# Recognition of a UPF0102 protein by a minibinder

The target was the UPF0102 protein HMPREF0378_0402, from Eubacteriales Family XIII. Incertae Sedis. Its binding site combined the edge of a β-strand with the face of a neighboring helix.

Target sequence: MKDKKLLGYYGEEMAAGMLYAQGYEILERNFRCKFGEADIICKNSKELFVVEVKTRTSMRYGRPAENVGSNKQNKLKKIGRFYILSNKINNLSIRFQVVEILIRQNYFCF

Starting binder, 66 residues: MFILRLRKPDGSTRTYYRTDPETAKVAFAALLRRARDRRDEVEFRNDSLPFSFGGFNIERIRIRFL

Predicted complex (target, then binder):
């Protein structure tokens, strides 16, 4: 039986590597605070990004991400504000990013 | 073949094709910079050679700026 934690770990590692290659500074992974959890917190010169990573094996990947409502965004904003205040970071706008990674398993069949 | 797709909030799309992985990465980065300011969606699809990480093939990456 597949380990869904292992799948999520690989998706997060891929997302972190991609963000790093794009010039972001990775500040946190699996950040937790009283307002909730963030998979990755990173920044560039202007913005701090609170990043949610979704790893999928579903064949329905063609649909837009639909589960990010205003309540979820408000929670992510609180996490970002908490992080900024706690680490005394200045002059960054808080932004949000959803990274969805579709993974196909490499099994020897057919 | 690498397929890059920019999707606006109204559902309209622009699609770009690249055969070279390095130019595909450059194009992907450029599309991400554009999408960041406009809250567009960017999708990167690798149809060329299998790219594996921990026994998994990365087929697509989709990034949405909120």
């Amino acid at each position: 039986m597949k380990d869904k934690k292992l799948l999520g770990y690989y998706g997060e590692e891929m997302a972190a590597g991609m963000l790093y290659a794009q010039g972001y500074e990775i500040l946190e992974r699996n950040f937790r605070c009283k307002f909730g959890e963030a998979d990755i917190i990173c920044k560039n010169s202007k913005e701090l990004f609170v990043v949610e990573v979704k790893t999928r094996t579903s064949m329905r990947y063609g649909r837009p991400a639909e589960n990010v409502g205003s309540n979820k965004q408000n929670k992510l904003k609180k996490i970002g504000r908490f992080y900024i205040l706690s680490n005394k970071i200045n002059n960054l706008s808080i932004r949000f990013q959803v990274v969805e990674i579709l993974i196909r398993q490499n099994y020897f069949c057919f | 073949m690498f397929i890059l797709r920019l999707r606006k909030p109204d559902g309209s799309t622009r699609t770009y094709y690249r055969t070279d992985p390095e130019t595909a990465k450059v194009a992907f980065a450029a599309l991400l910079r554009r999408a960041r300011d406009r809250r567009d969606e960017v999708e990167f699809r690798n149809d060329s050679l299998p790219f594996s990480f921990g026994g998994f093939n990365i087929e697509r990456i989709r990034i949405r700026f909120l």

Nothing here was measured experimentally; all structures and binding effects were computational predictions.

In the starting model, the binder's terminal strand, residues 59 to 66, paired with the target backbone at Phe96, Val98, Glu100 and Leu102. The binder's helix lay against target Met18, Gln22 and Tyr24, and a loop rich in phenylalanine covered target Tyr10 and Met14. Each mutant was made from, and compared with, the current lead, meaning the best design up to that point.

## The terminal strand and its neighbors

With Phe56His, Arg62Asn and Phe65Trp, the binder's engagement with the target was predicted to be severely impaired. In the current lead, Phe56 had nestled among target Leu7, Tyr10, Ile103 and Gln105, Arg62 had formed a salt bridge with target Glu100, and Phe65 had rested on target Phe49 and Gln97. The mutant could not be placed reliably, and the loss could not be assigned to one mutation.

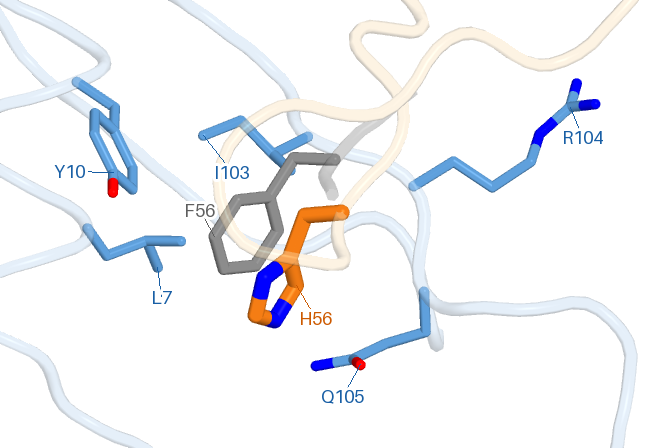
Phe56His near target Leu7, Tyr10, Ile103 and Gln105, with the old side chain gray, the new one orange and target residues blue. Here and below, any dashes link polar atoms that lie close in one sampled model; the text counts only contacts that most of the models share.

Evaluating Arg62Ala alone suggested poorer predicted binding. Besides pairing with target Glu100, the arginine had lain against target Tyr61 and hydrogen-bonded to the target backbone at Tyr61 and Arg63. No dependable complex emerged, but a methyl group offers neither charge nor reach, so those side-chain interactions probably mattered.

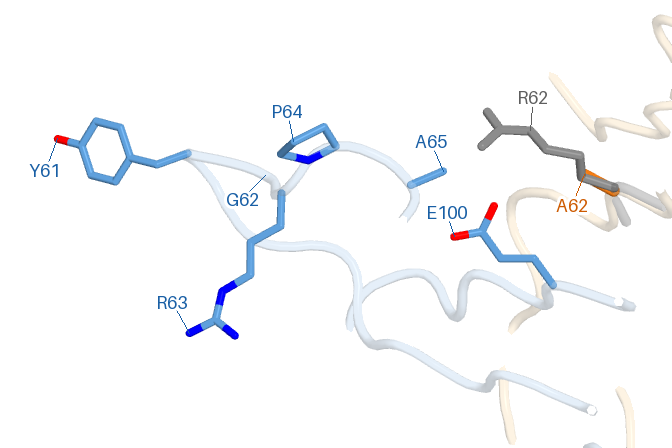
Arg62Ala beside target Tyr61, Arg63 and Glu100.

Ala29Ile and Phe65Trp together yielded a looser binder in the calculations. Ile29 reached target Met18 and Ala21, whereas alanine had only grazed Gln22, and Trp65 kept the phenylalanine's partners, target Phe49 and Gln97. Elsewhere, binder Arg36 and Arg62 lost hydrogen bonds to target Tyr24 and Tyr61, respectively. Added bulk at either position may have shifted the fit.

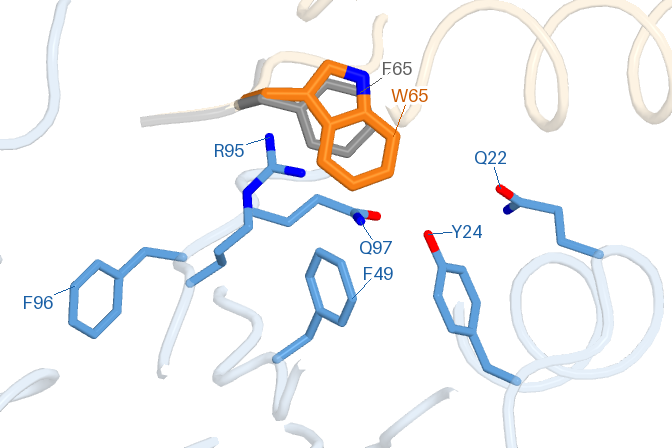
Phe65Trp beside target Tyr24, Phe49 and Gln97.

Once the binder took on Glu59Asn and Phe65Lys, its engagement was expected to be greatly weakened, and its position became uncertain. Glu59 had lain against target Leu102 and paired with its backbone. Lys65 put a charge where a ring had met target Phe49, a plausible penalty, although the two mutations were not separated.

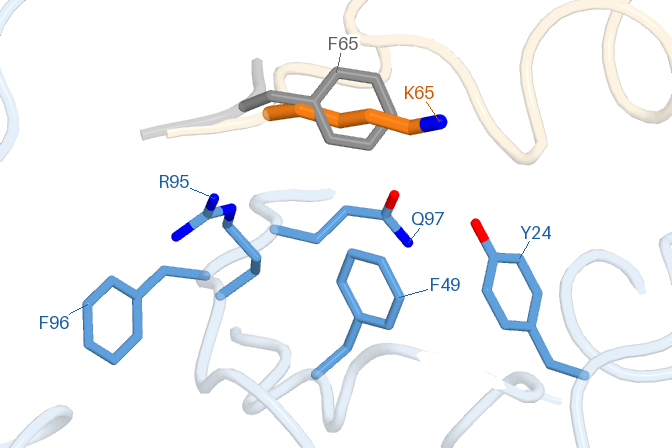
Phe65Lys near target Phe49, Arg95 and Gln97.

## The helix and the loop

Assessment of Leu32Phe, Arg36Met and Phe53Met pointed to much poorer predicted binding, with no trustworthy placement. Leu32 had touched target Gln22, Phe53 had covered target Tyr10 and Glu13, and Arg36 had hydrogen-bonded to target Tyr24 while leaning on Phe49. Methionine lacks arginine's side-chain hydrogen-bond donors, which may have been part of the cost.

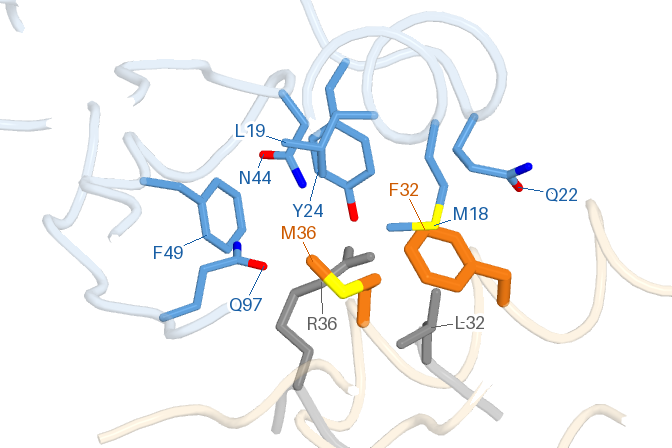
Arg36Met and Leu32Phe near target Gln22, Tyr24 and Phe49.

Phe51Ile, Gly54Val and Asn57Thr, applied to the loop, gave a binder modelled as looser. Phe51 had contacted target Met14, Gly54 had skimmed target Tyr10, and Asn57 had paired with the backbone of target Arg104. The new contacts could not be established. All three replacements branch at the β-carbon and might have restricted the loop's shape.

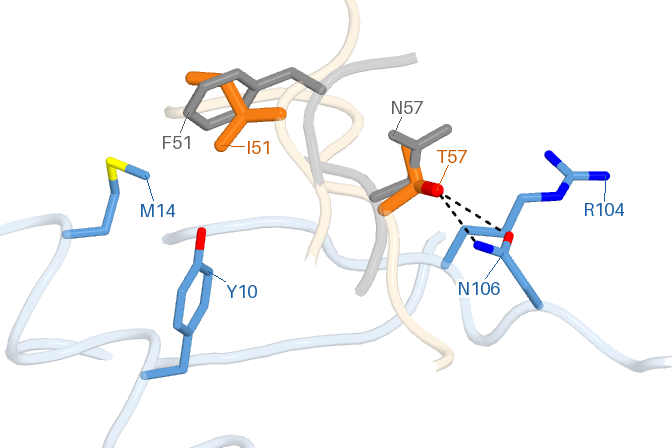
Asn57Thr and Phe51Ile with target Tyr10, Met14, Arg104 and Asn106.

With Arg36Asp, Phe51Pro and Ser52Leu, predicted engagement fell sharply, leaving no reliable complex. Aspartate was probably too short to reproduce the contacts of Arg36 with target Tyr24 and Phe49, and proline removed the aromatic ring that had met target Met14. Ser52 had only brushed target Asn106.

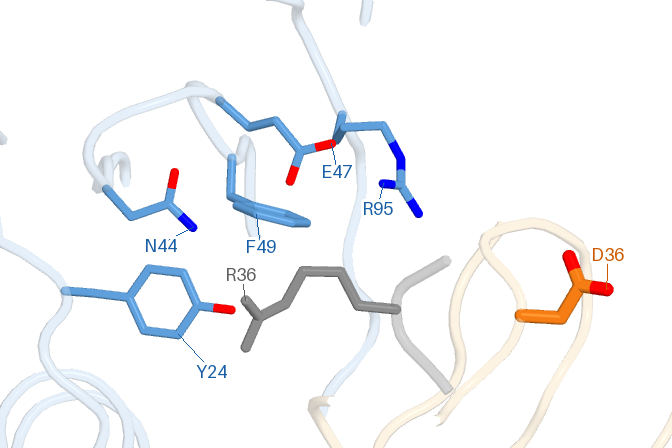
Arg36Asp, laid onto the earlier design's pose, near target Tyr24, Glu47, Phe49 and Arg95.

## The strand tip, the helix and the periphery

Scoring Leu66Phe suggested better predicted binding, and this mutant became the current lead. Like leucine, the phenylalanine sat against target Val68, Gln73 and Phe96 and paired with the Phe96 backbone; it also gained a backbone hydrogen bond to target Arg95. The larger ring presumably filled this mostly nonpolar patch more fully, even though binder Arg60 and Arg62 lost contacts with target Tyr61.

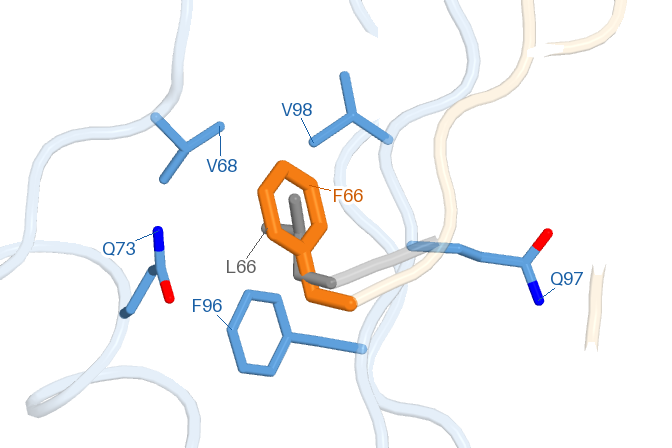
Leu66Phe among target Val68, Gln73, Phe96 and Val98.

Glu41Gln, applied to this lead, yielded a far looser binder by prediction. Glu41 lay on another binder strand and had no persistent target contact, and the mutant could not be positioned with confidence. The contacts did not explain the result.

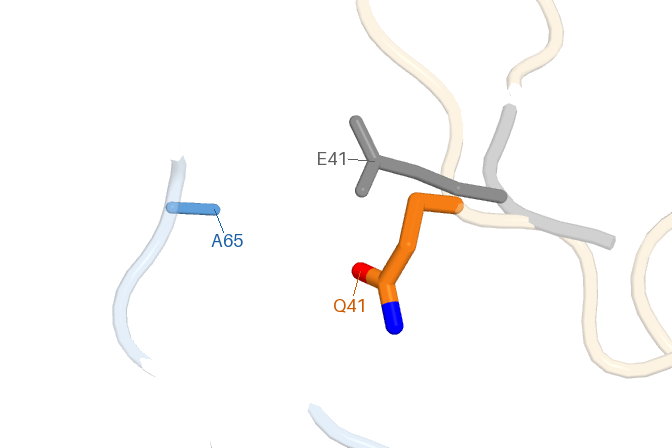
Glu41Gln, laid onto the earlier design's pose, with target Ala65.

When the binder acquired Arg36Tyr and Glu41Val, its engagement was expected to be badly impaired. No credible complex showed whether tyrosine could take over the place of Arg36 beside target Phe49. Since replacing Glu41 alone had already been costly, the tyrosine was not necessarily responsible.

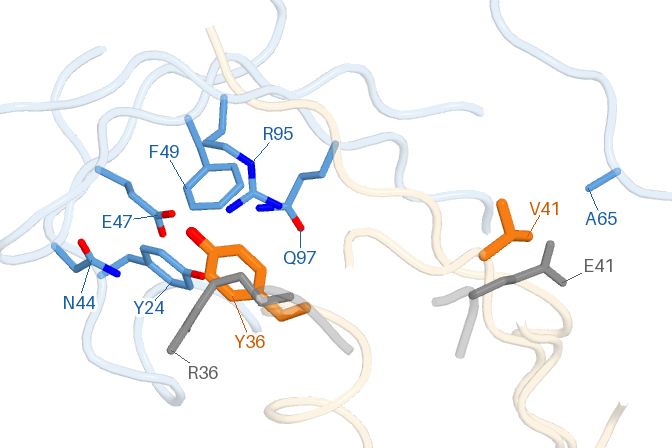
Arg36Tyr and Glu41Val, laid onto the earlier design's pose, with target Tyr24, Phe49, Ala65 and Arg95.

Calculations on Ala29Leu indicated better binding, and the mutation was carried forward. Alanine at this helix position had made no lasting contact in the current lead, whereas leucine reached target Ala21. The gain probably came from extra nonpolar packing that left other contacts intact. Isoleucine had also reached Ala21, but only in company with Phe65Trp, so the two side chains could not be compared directly.

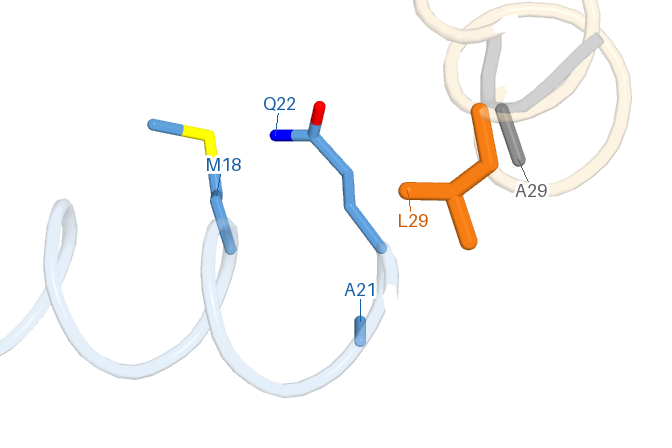
Ala29Leu facing target Met18, Ala21 and Gln22.

Arg64Leu and the reversion Phe66Leu produced a binder computed to be looser. Position 64 kept its backbone pairing with target Val98 but exchanged a hydrogen bond to the backbone of target Ala65 for simple packing. Leu66 lost the contact that Phe66 by then made with target Val98, consistent with the earlier preference for the ring.

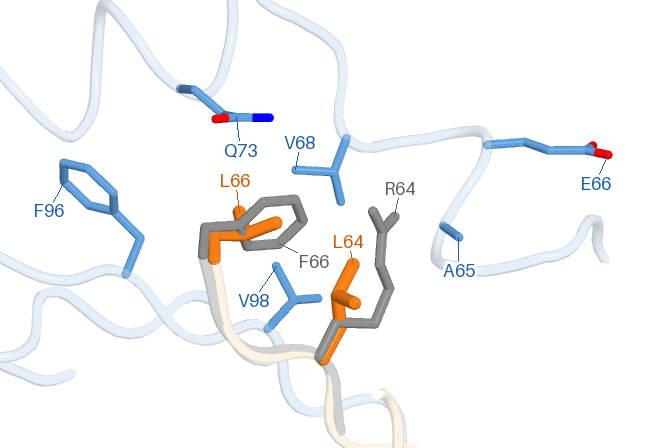
Phe66Leu and Arg64Leu near target Ala65, Val68, Phe96 and Val98.

With Phe28Leu and Phe66Ser, engagement was predicted to be much weaker, and the binder found no well-defined position. Phe28 had rested on target Met18, and Phe66 on target Val68, Gln73, Phe96 and Val98. A small polar serine seemed poorly suited to that patch, although shrinking residue 28 may also have contributed.

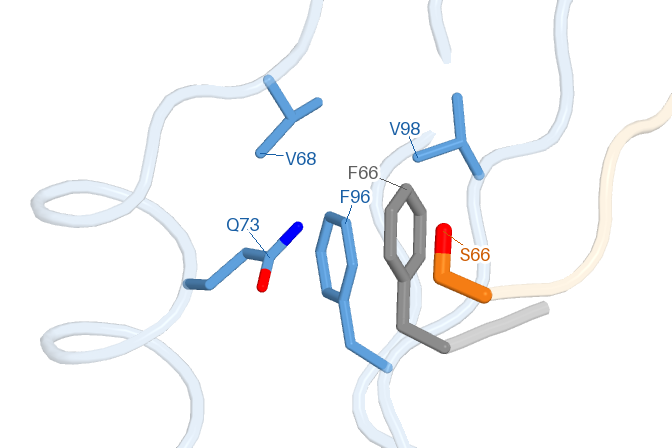
Phe66Ser among target Val68, Gln73, Phe96 and Val98.

## The loop and the adjoining strand

Evaluating Arg33Lys with Glu59Asp suggested better predicted binding, and both entered the current lead. Arg33 had merely grazed target Ala21 and Gln22, and lysine made no sustained contact. Asp59 kept the glutamate's contacts with target Leu102 and Arg104 and added a salt bridge to Arg104, perhaps because the shorter chain positioned its charge better. Binder Phe53 also gained packing on target Tyr10 and Glu13, and binder Phe56 on target Leu6. Neither mutation was tested alone.

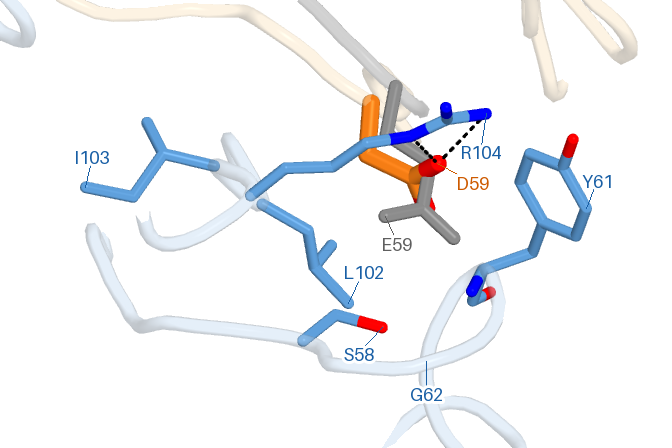
Glu59Asp beside target Ser58, Leu102 and Arg104.

Gly54Phe yielded a looser binder in the model. Where glycine had scarcely met target Tyr10, the new ring lay on target Gly17, Met18 and Ala21. However, binder Phe53 lost target Tyr10, Glu13 and Met14, while binder Phe56 picked up the latter two. The added ring apparently rearranged the loop at a cost greater than its own contribution.

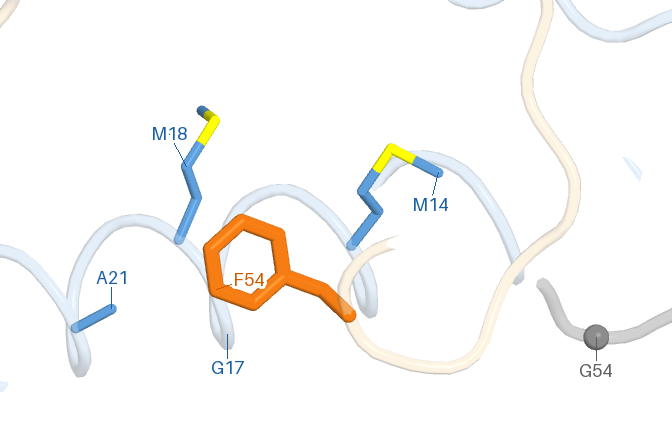
Gly54Phe, with the old binder laid onto the new pose, near target Met14, Gly17, Met18 and Ala21.

On taking up Leu29Thr, Phe53Ile and Asp59Leu, the binder was expected to engage less well. Thr29 touched target Gln22 instead of Ala21, and Ile53 kept none of the ring's contacts with target Tyr10, Glu13 and Met14. Leu59 preserved packing and backbone pairing but could not form the salt bridge to target Arg104. Any of these losses might have outweighed the contacts gained elsewhere.

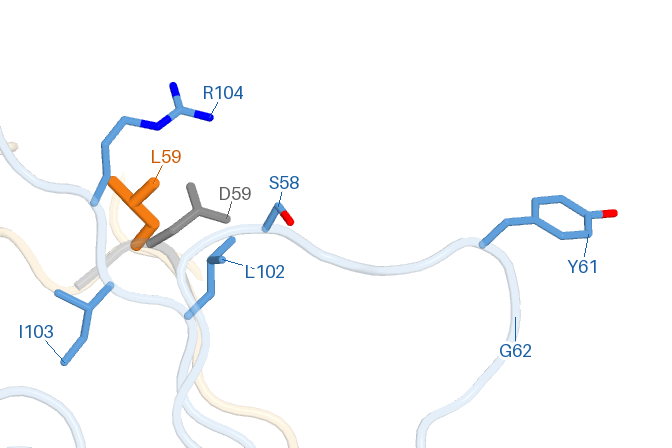
Asp59Leu beside target Ser58, Leu102 and Arg104.

Scoring Arg60Ser, Ile61Leu and Ile63Val pointed to poorer predicted binding. Ser60 still paired with the backbone of target Leu102 but packed against target Tyr61 instead. Leu61 kept target Met18 and traded Met14 for Ile101, which binder Ile58 no longer touched. Val63 retained target Met18, Gln97 and Val99. Side-chain fit therefore seemed to matter even with the strand pairing preserved.

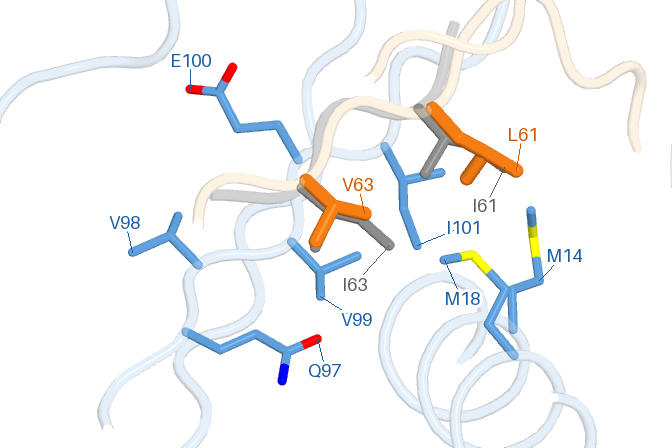
Ile63Val and Ile61Leu against target Met14, Met18, Val99 and Ile101.

Arg45Ile, Ser48Gly and Phe56Leu together yielded a binder predicted to be tighter, which became the current lead. Position 45 stayed free of regular target contact, while Gly48 gained a backbone hydrogen bond to target Arg104. Leu56 kept target Tyr10 and Ile103 but exchanged Leu6 and Leu7 for Met14 and Phe108. Binder Ser52 and Gly55 formed hydrogen bonds to the backbone of target Cys109, and binder Asn57 to that of target Asn106, although binder Phe53 left target Tyr10 and Glu13. The loop seemed to have settled against the target's C-terminal tail, a shift attributable only to the three mutations as a set.

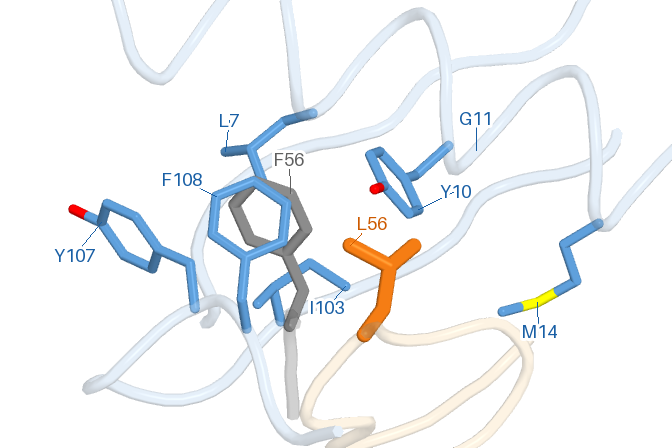
Phe56Leu among target Leu7, Tyr10, Met14, Ile103 and Phe108.

With Asn57Pro, engagement was predicted to be impaired. Asn57 had paired with the target backbone at Arg104 and Tyr107, hydrogen-bonded to it at Gln105 and Asn106, and packed against target Arg104, Tyr107 and Cys109. Proline kept only the Arg104 backbone bond, probably because it has neither a backbone NH nor a polar side chain. Binder Asn46 and Ser52 also lost their links to the tail.

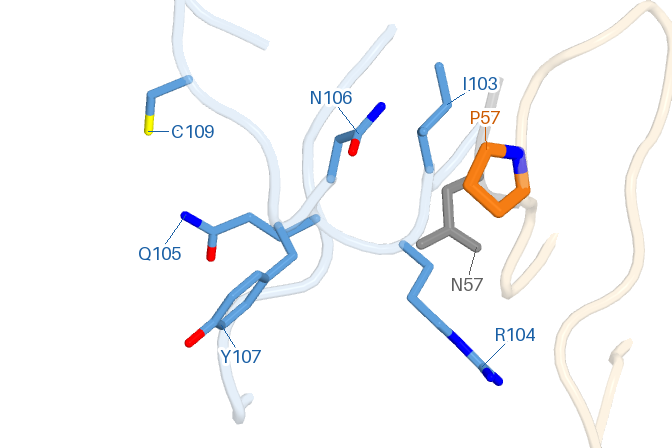
Asn57Pro beside target Arg104, Gln105, Asn106, Tyr107 and Cys109.

## The interface as a whole

The best design carried Ala29Leu, Arg33Lys, Arg45Ile, Ser48Gly, Phe56Leu, Glu59Asp and Leu66Phe. It was predicted to bind far better than the starting binder, through a confidently modelled interface.

Final sequence: MFILRLRKPDGSTRTYYRTDPETAKVAFLALLKRARDRRDEVEFINDGLPFSFGGLNIDRIRIRFF

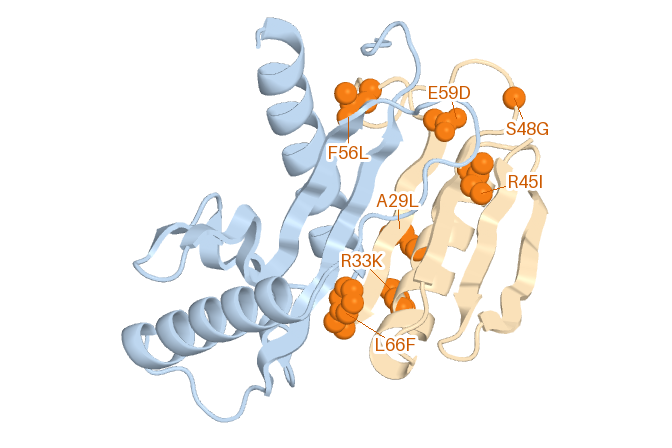
The final complex, with the target pale blue, the binder pale orange and side chains that differ from the start as orange spheres.

The predictions favored a binder strand paired along target residues 96 to 102, with nonpolar packing beside it. The clearest preferences, each isolated by a single mutation, were an aromatic Phe66 against target Val68, Phe96 and Val98; a nonpolar Leu29 reaching target Ala21; a long, positive Arg62 opposite target Glu100; and a hydrogen-bonding Asn57 along the target's tail. Support from combined mutations extended to a short, acidic Asp59 near target Arg104 and to Leu56 between target Met14 and Phe108, accompanied by binder Gly48 and Ile45. Similarly indirect evidence favored keeping binder Phe28, Phe53 and Ile61 over target Met14 and Met18, and binder Arg36 and Phe65 against target Phe49.

The predictions disfavored a bulky ring at binder position 54, proline at 57 and replacement of binder Glu41, despite its lack of a lasting target contact. Mutants that put polar or charged side chains at binder positions 56, 65 or 66 also fared badly, though always alongside other changes. Added bulk was favored where it extended the existing packing, and disfavored where it displaced a neighboring side chain from the target.